How can a binder cover exposed aromatic rings while also satisfying the charges around them? That is the problem posed by this site on a response regulator receiver protein from Verrucomicrobiota, where a strand and neighboring helices mix greasy side chains with acidic and basic ones. Every structure and effect described here is a prediction, and none comes from measurement.

Target sequence: MSAVLAQIYIIDDEASVCTAYARLIRSAKMHPQMFASVEDFLRSEFTDENACVISDIQMPGISGIELPALLLKAGHKLPVIFVTAHDTPEARELAQTAGGAAYFRKPVDSQALLDAIEWSLRGQRHS

Starting nanobody sequence: DVQLQASGGGSVQAGGSLRLSCVASQNIPWPAFLGWYRQVPGSQRERVALIRDDDALYAGSVEGRFTISRDNAKNSIYLQMNNLKPEDSAVYYCRAIIADSYWGQGTQVTVSS

In silico complex, binder last:
């Protein structure tokens, strides 16, 4: 059972945000891993199986909105949940076009985030 | 901003059926999840069902018995609850999850043995 824990990758340049999400994810008996940038995540060893990403949109360097396309180009089918401090109709449209699994304005409701993670993981297992 | 009005609760004997309705004050497009949650006094609200587009997710305890559906022309979602059990007794809340969350006021479902 422990070898099948869902892997939840958290990408946000604010360490306190990463820590808060990691705490929530651990409380739901899933395994979090934290990254300060999209670049750092892409250089890491990550899995497509039973996994999803929570990414801030606006970060120095590569924007989180680019992540789904970069993953697809690299041959990965990893769902990406977007979070943003700047919710606008334009940001929602960009997130939808990028193929986001979900989209939230910060601060994110804990239950909503956990439900979106479950939705994303289930869709991955059935696709 | 978005108002949700839940209805359809009531009392029923075990094995019976109820259909819950939730009407939104406006259309709720992507990235919204729409859903039903339930709460027993003294417990946290728990997810019963979510829907987005043509796909749905159910709590294991209700899968096969409950069906969530959506009617975009009426800005409504529904929960068809069949083969009800006393354990299903709760206040049922509809919810719209987009960037933020919006809740309906709740509707009571009581299932007697």
């Amino acid at each position: 059972m422990s070898a099948v824990l869902a892997q939840i990758y958290i990408i946000d340049d604010e360490a306190s945000v990463c820590t808060a999400y990691a705490r929530l994810i651990r409380s739901a008996k899933m395994h979090p891993q934290m990254f300060a940038s999209v670049e750092d995540f892409l250089r890491s060893e990550f899995t497509d199986e039973n996994a999803c990403v929570i990414s801030d949109i606006q970060m120095p360097g590569i924007s989180g909105i680019e992540l789904p396309a970069l993953l697809l180009k690299a041959g990965h089918k990893l769902p990406v949940i977007f979070v943003t401090a700047h919710d606008t109709p334009e940001a929602r449209e960009l997130a939808q076009t990028a193929g986001g699994a979900a989209y939230f304005r910060k601060p994110v409701d804990s239950q909503a985030l956990l439900d979106a993670i479950e939705w994303s993981l289930r869709g991955q297992r059935h696709s | 901003d978005v108002q949700l009005q839940a209805s359809g609760g009531g009392s029923v004997q075990a094995g019976g059926s109820l259909r819950l309705s939730c009407v939104a004050s406006q259309n709720i497009p992507w990235p919204a999840f729409l859903g039903w949650y339930r709460q027993v006094p003294g417990s946290q609200r728990e997810r019963v069902a979510l829907i987005r587009d043509d796909d749905a997710l159910y709590a294991g305890s209700v899968e096969g018995r409950f069906t969530i559906s959506r009617d975009n022309a009426k800005n409504s979602i529904y929960l068809q609850m069949n083969n009800l059990k006393p354990e299903d007794s709760a206040v049922y809340y509809c919810r719209a999850i987009i960037a933020d969350s919006y809740w309906g006021q709740g509707t009571q479902v009581t299932v007697s043995s």

Numbering runs sequentially along each chain, without an antibody scheme. Each variant alters the nanobody in the working design, meaning the best design so far.

## Variant 1: F33R

In the binder's CDR1, F33 rests against target A102 and W119. What happens when arginine replaces it?

The variant is less likely to bind, by the model, so F33 stays. R33 meets target F104 and W119, and binder D55 gains a hydrogen bond to that tryptophan. These contacts probably fail to repay the cost of putting a charge in a nonpolar patch.

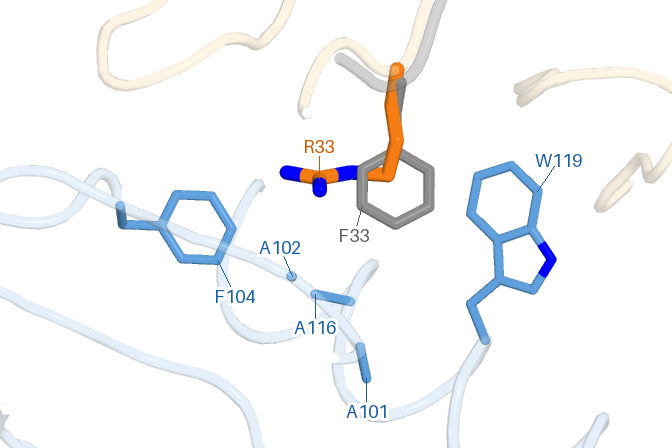
F33R is shown with the old side chain gray, the new one orange, and target residues including A102, F104 and W119 blue. These views use one predicted model apiece and draw its polar contacts as dashes; the description keeps to bonds found in a majority of the models.

## Variant 2: L57M

Binder L57, in CDR2, lies against target E118, W119 and R122. How does methionine compare?

By the model, binding becomes more likely, and L57M enters the working design. M57 keeps the same partners, while binder I97 gains contact with target A112. A longer, flexible side chain may follow the helix surface more closely.

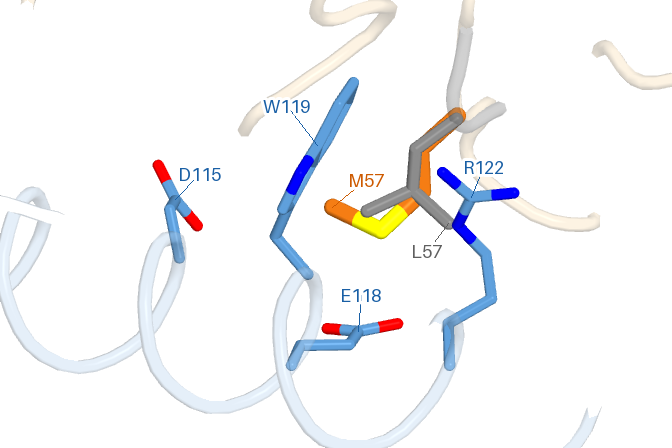
L57M is shown beside target E118, W119 and R122.

## Variant 3: R52L

CDR2 residue R52 leans on target W119 and hydrogen-bonds to the backbone of target A101. What does leucine do here?

It makes the design far less likely to bind, by the model, and is dropped. L52 still touches target W119, and binder F33 gains target A116, but the hydrogen bond disappears. That polar link seems to matter greatly.

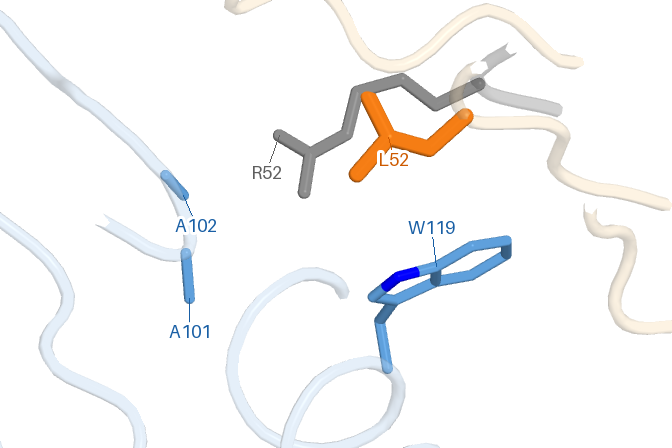
R52L appears with target A101, A102 and W119.

## Variant 4: A99P

In CDR3, A99 touches target Y103 and forms a backbone-to-backbone hydrogen bond with target R105. What is the effect of proline?

The model finds binding about as likely as before, so A99 remains. P99 contacts target Y103, F104 and R105, and binder W30 also reaches that tyrosine, but the hydrogen bond is absent. The gains and loss may cancel.

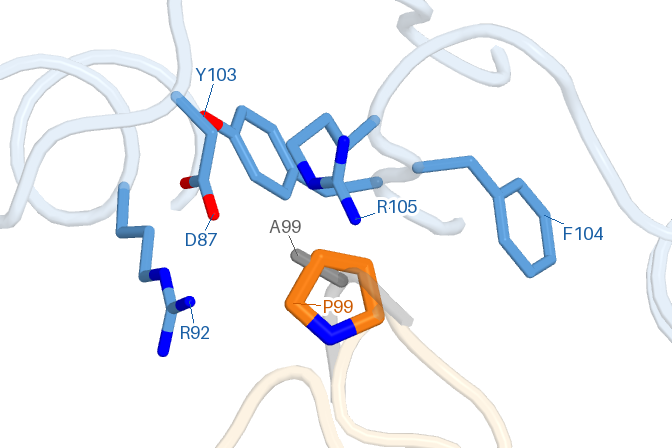
A99P is drawn near target Y103, F104 and R105.

## Variant 5: A56K

CDR2 residue A56 only grazes target W119 and R122. How does lysine fare in its place?

The modelled likelihood of binding hardly moves, and alanine stays. K56 merely brushes target W119, suggesting that its charge finds little to engage.

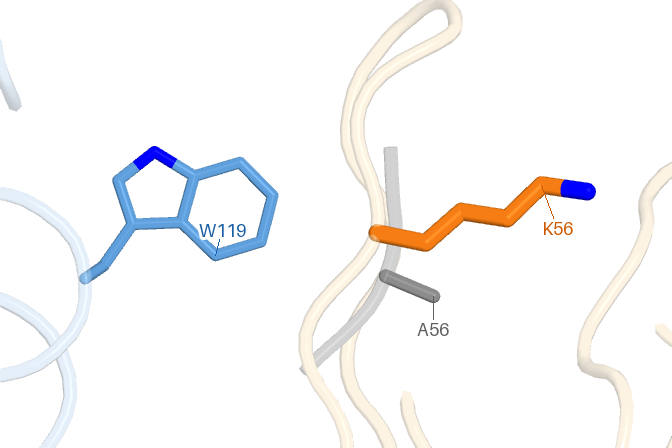
A56K is shown with target W119.

## Variant 6: M57V

Binder M57 spans target E118, W119 and R122. What follows from substituting valine?

Binding is far less likely, by the model, so methionine is retained. V57 keeps target W119 and R122 but loses E118. Elsewhere, binder F33 gains target A116, and binder R95 forms a salt bridge with target D115. Valine is probably too short to cover the surface that leucine and methionine reach.

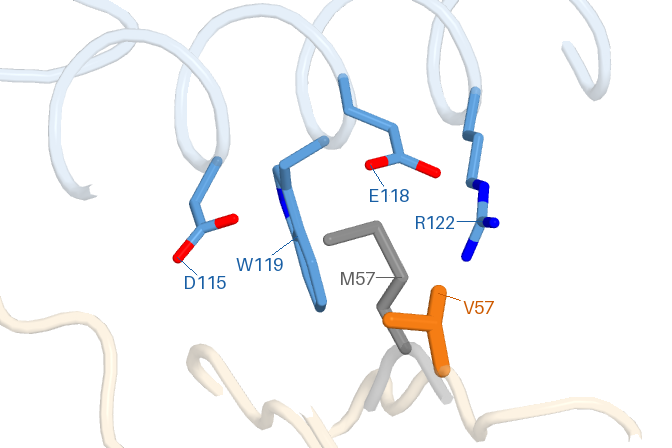
M57V appears beside target E118, W119 and R122.

## Variant 7: I98A

I98, in CDR3, makes only glancing contact with target R92 and Y103. What does alanine change?

The model rates this variant more likely to bind, and I98A is carried forward. A98 only skims target Y103 and F104, but binder W30, P31 and F33 gain contacts with target Y103, A102 and A116, respectively. Removing bulk may let CDR1 settle closer.

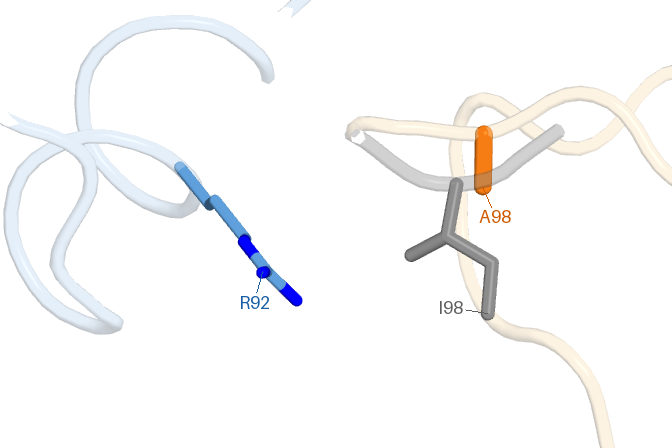
I98A is drawn with target R92.

## Variant 8: A56W

Binder A56 now has just a faint contact with target W119. What happens with tryptophan?

The design is about equally likely to bind, by the model, and A56 is kept. W56 scarcely reaches target W119 and R122, while binder P31 loses target Y103. As with lysine, the side chain seems to lie outside the main interface.

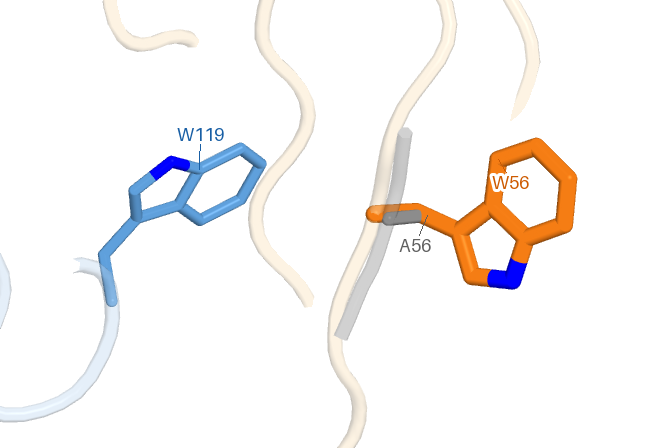
A56W is shown near target W119.

## Variant 9: I97V

CDR3 residue I97 sits against target F104 and A112. How does valine, one carbon smaller, compare?

It leaves the design less likely to bind, by the model, so I97 stays. V97 has the same partners, so the contacts do not explain the result, though looser packing is possible.

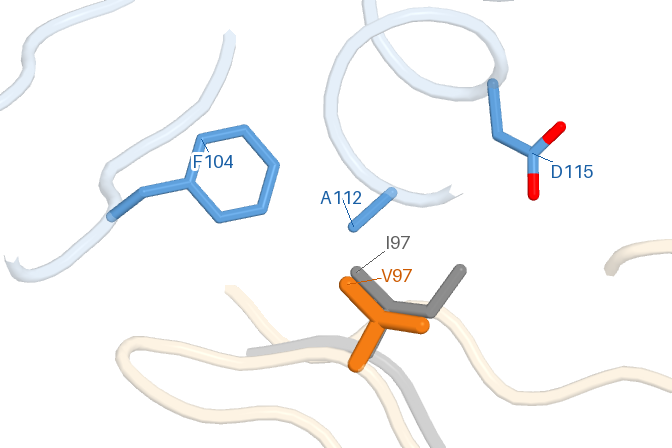
I97V appears with target F104, A112 and D115.

## Variant 10: F33I

Binder F33 currently touches target A102, A116 and W119. What comes of exchanging it for isoleucine?

The model judges binding less likely, and the substitution is set aside. I33 keeps target A116 and W119 but loses A102, and binder R47 stops packing against target D115. Together with the arginine result, this suggests that the broad aromatic ring fits the patch better.

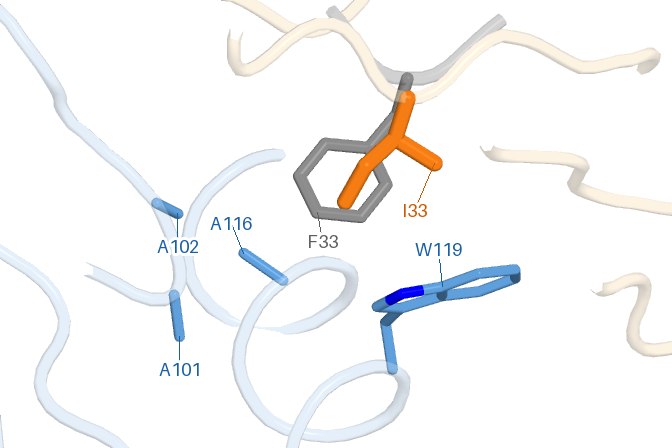
F33I is drawn beside target A102, A116 and W119.

## Variant 11: A99P

Binder A99, now next to A98, still touches target Y103 and shares a backbone hydrogen bond with target R105. How does proline fare in this setting?

This variant is more likely to bind, by the model, and becomes the working design. P99 contacts target R92, Y103 and F104 while keeping the hydrogen bond. Binder W30 gains target R92 and binder A98 gains target F104, although binder P31, F33 and I97 lose target A102, A116 and F104, respectively.

Only I98A separates this variant from the earlier proline variant. The smaller neighbor may let the rigid ring fit without pulling the backbone from its partner.

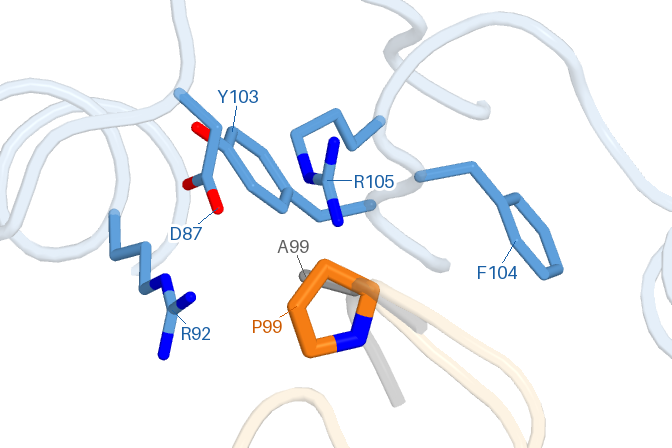
A99P is shown with target R92, Y103, F104 and R105.

## Variant 12: P99L

Binder P99 nestles against target R92, Y103 and F104, with its backbone hydrogen-bonded to target R105. What does leucine do there?

By the model, the design becomes far less likely to bind, so proline stays. L99 touches target D87, R92, Y103 and R105, and binder L50 gains target D115. However, the hydrogen bond goes, and binder positions 98 and 99 both lose target F104. Leucine's bulk probably displaces the loop.

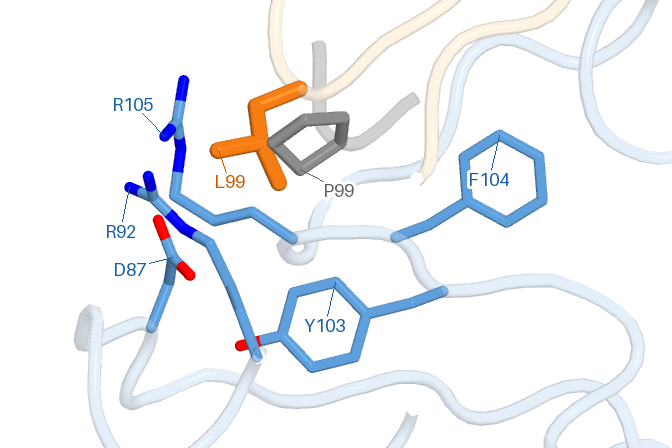
P99L appears near target D87, R92, Y103, F104 and R105.

## Variant 13: L50V

In CDR2, L50 presses against target W119. What is the effect of valine?

The variant is far less likely to bind, by the model, and is discarded. V50 still touches the tryptophan, but binder F33 trades target A102 for A116, and binder P99 loses target R92. The shorter side chain may change how the whole nanobody sits.

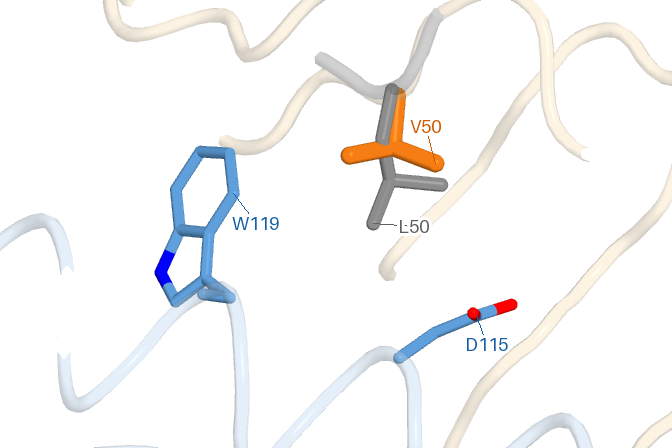
L50V is drawn with target D115 and W119.

## Variant 14: D55E

CDR2 residue D55 contacts target W119 and forms a salt bridge with target R122. How does the longer glutamate compare?

The model sees little difference in the likelihood of binding, so D55 remains. E55 keeps the tryptophan contact without the salt bridge, which suggests that this charge pair contributes little.

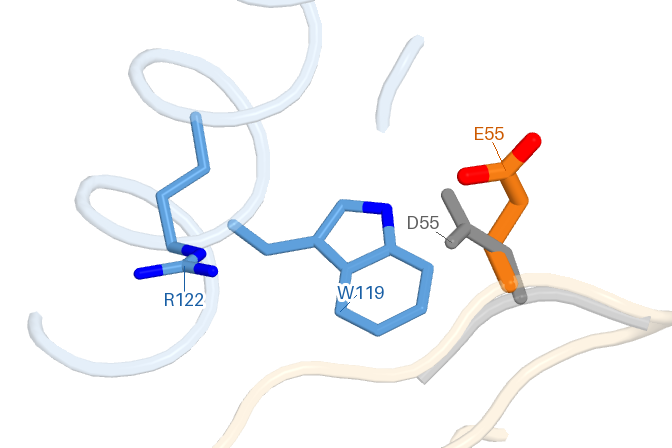
D55E is shown beside target W119 and R122.

## Variant 15: W30V

W30, in CDR1, lies across target R92, A95, Q96 and Y103. What happens when it becomes valine?

Binding becomes far less likely, by the model, and tryptophan is retained. V30 only brushes target R92, and binder P99 loses target F104. Gains elsewhere, including a hydrogen bond from binder R52 to the backbone of target G100, apparently cannot replace the large ring's coverage.

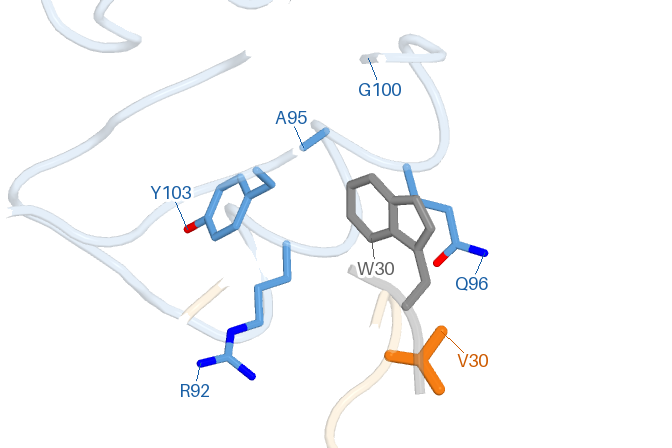
W30V appears with target R92, A95, Q96 and Y103.

## Variant 16: P31S

CDR1 residue P31 rests on target Y103. What does serine change?

The model rates the variant far less likely to bind, so P31 stays. S31 makes no lasting target contact, and binder W30 loses target R92, A95 and Y103. Proline probably both supplies a contact and holds its neighbor in position.

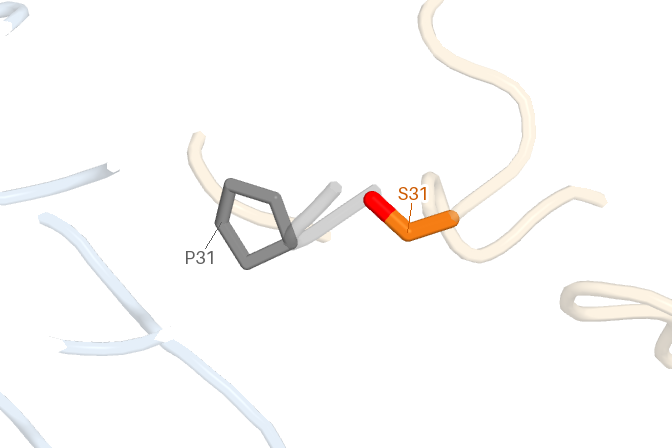
P31S is shown with the old binder laid onto the new pose and no target residue close enough to draw.

## What the target wants

The best design combines L57M, I98A and A99P. By the model, it is far more likely to bind than the starting nanobody, and its interface is predicted with confidence.

Final sequence: DVQLQASGGGSVQAGGSLRLSCVASQNIPWPAFLGWYRQVPGSQRERVALIRDDDAMYAGSVEGRFTISRDNAKNSIYLQMNNLKPEDSAVYYCRAIAPDSYWGQGTQVTVSS

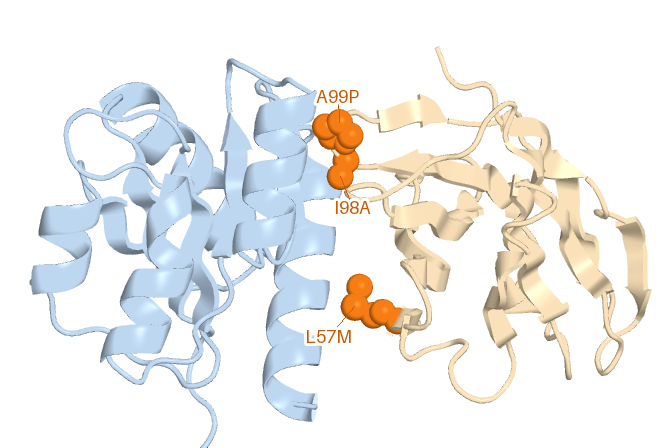
The final complex shows the target in pale blue and the binder in pale orange, with the L57M, I98A and A99P side chains as orange spheres.

Around target W119, the predictions favor an aromatic ring at binder position 33, leucine at 50, a long flexible side chain at 57, and an arginine at 52 that reaches the target backbone. Around target Y103 and F104, they favor the binder's large W30 beside rigid P31, with a small residue at 98 and a proline at 99 that preserves the backbone hydrogen bond to target R105. Isoleucine is preferred to valine at binder position 97, against target A112.

Binder Y37 and R47 pair with target D115, binder R95 with target D109, and binder D100 with target R105, although no variant tests these residues directly. Binder positions 55 and 56 tolerate the substitutions tried, without gain.

The predictions argue against shrinking the side chains that cover the target's rings, placing a charge at binder position 33, or giving up the backbone hydrogen bonds for nonpolar bulk.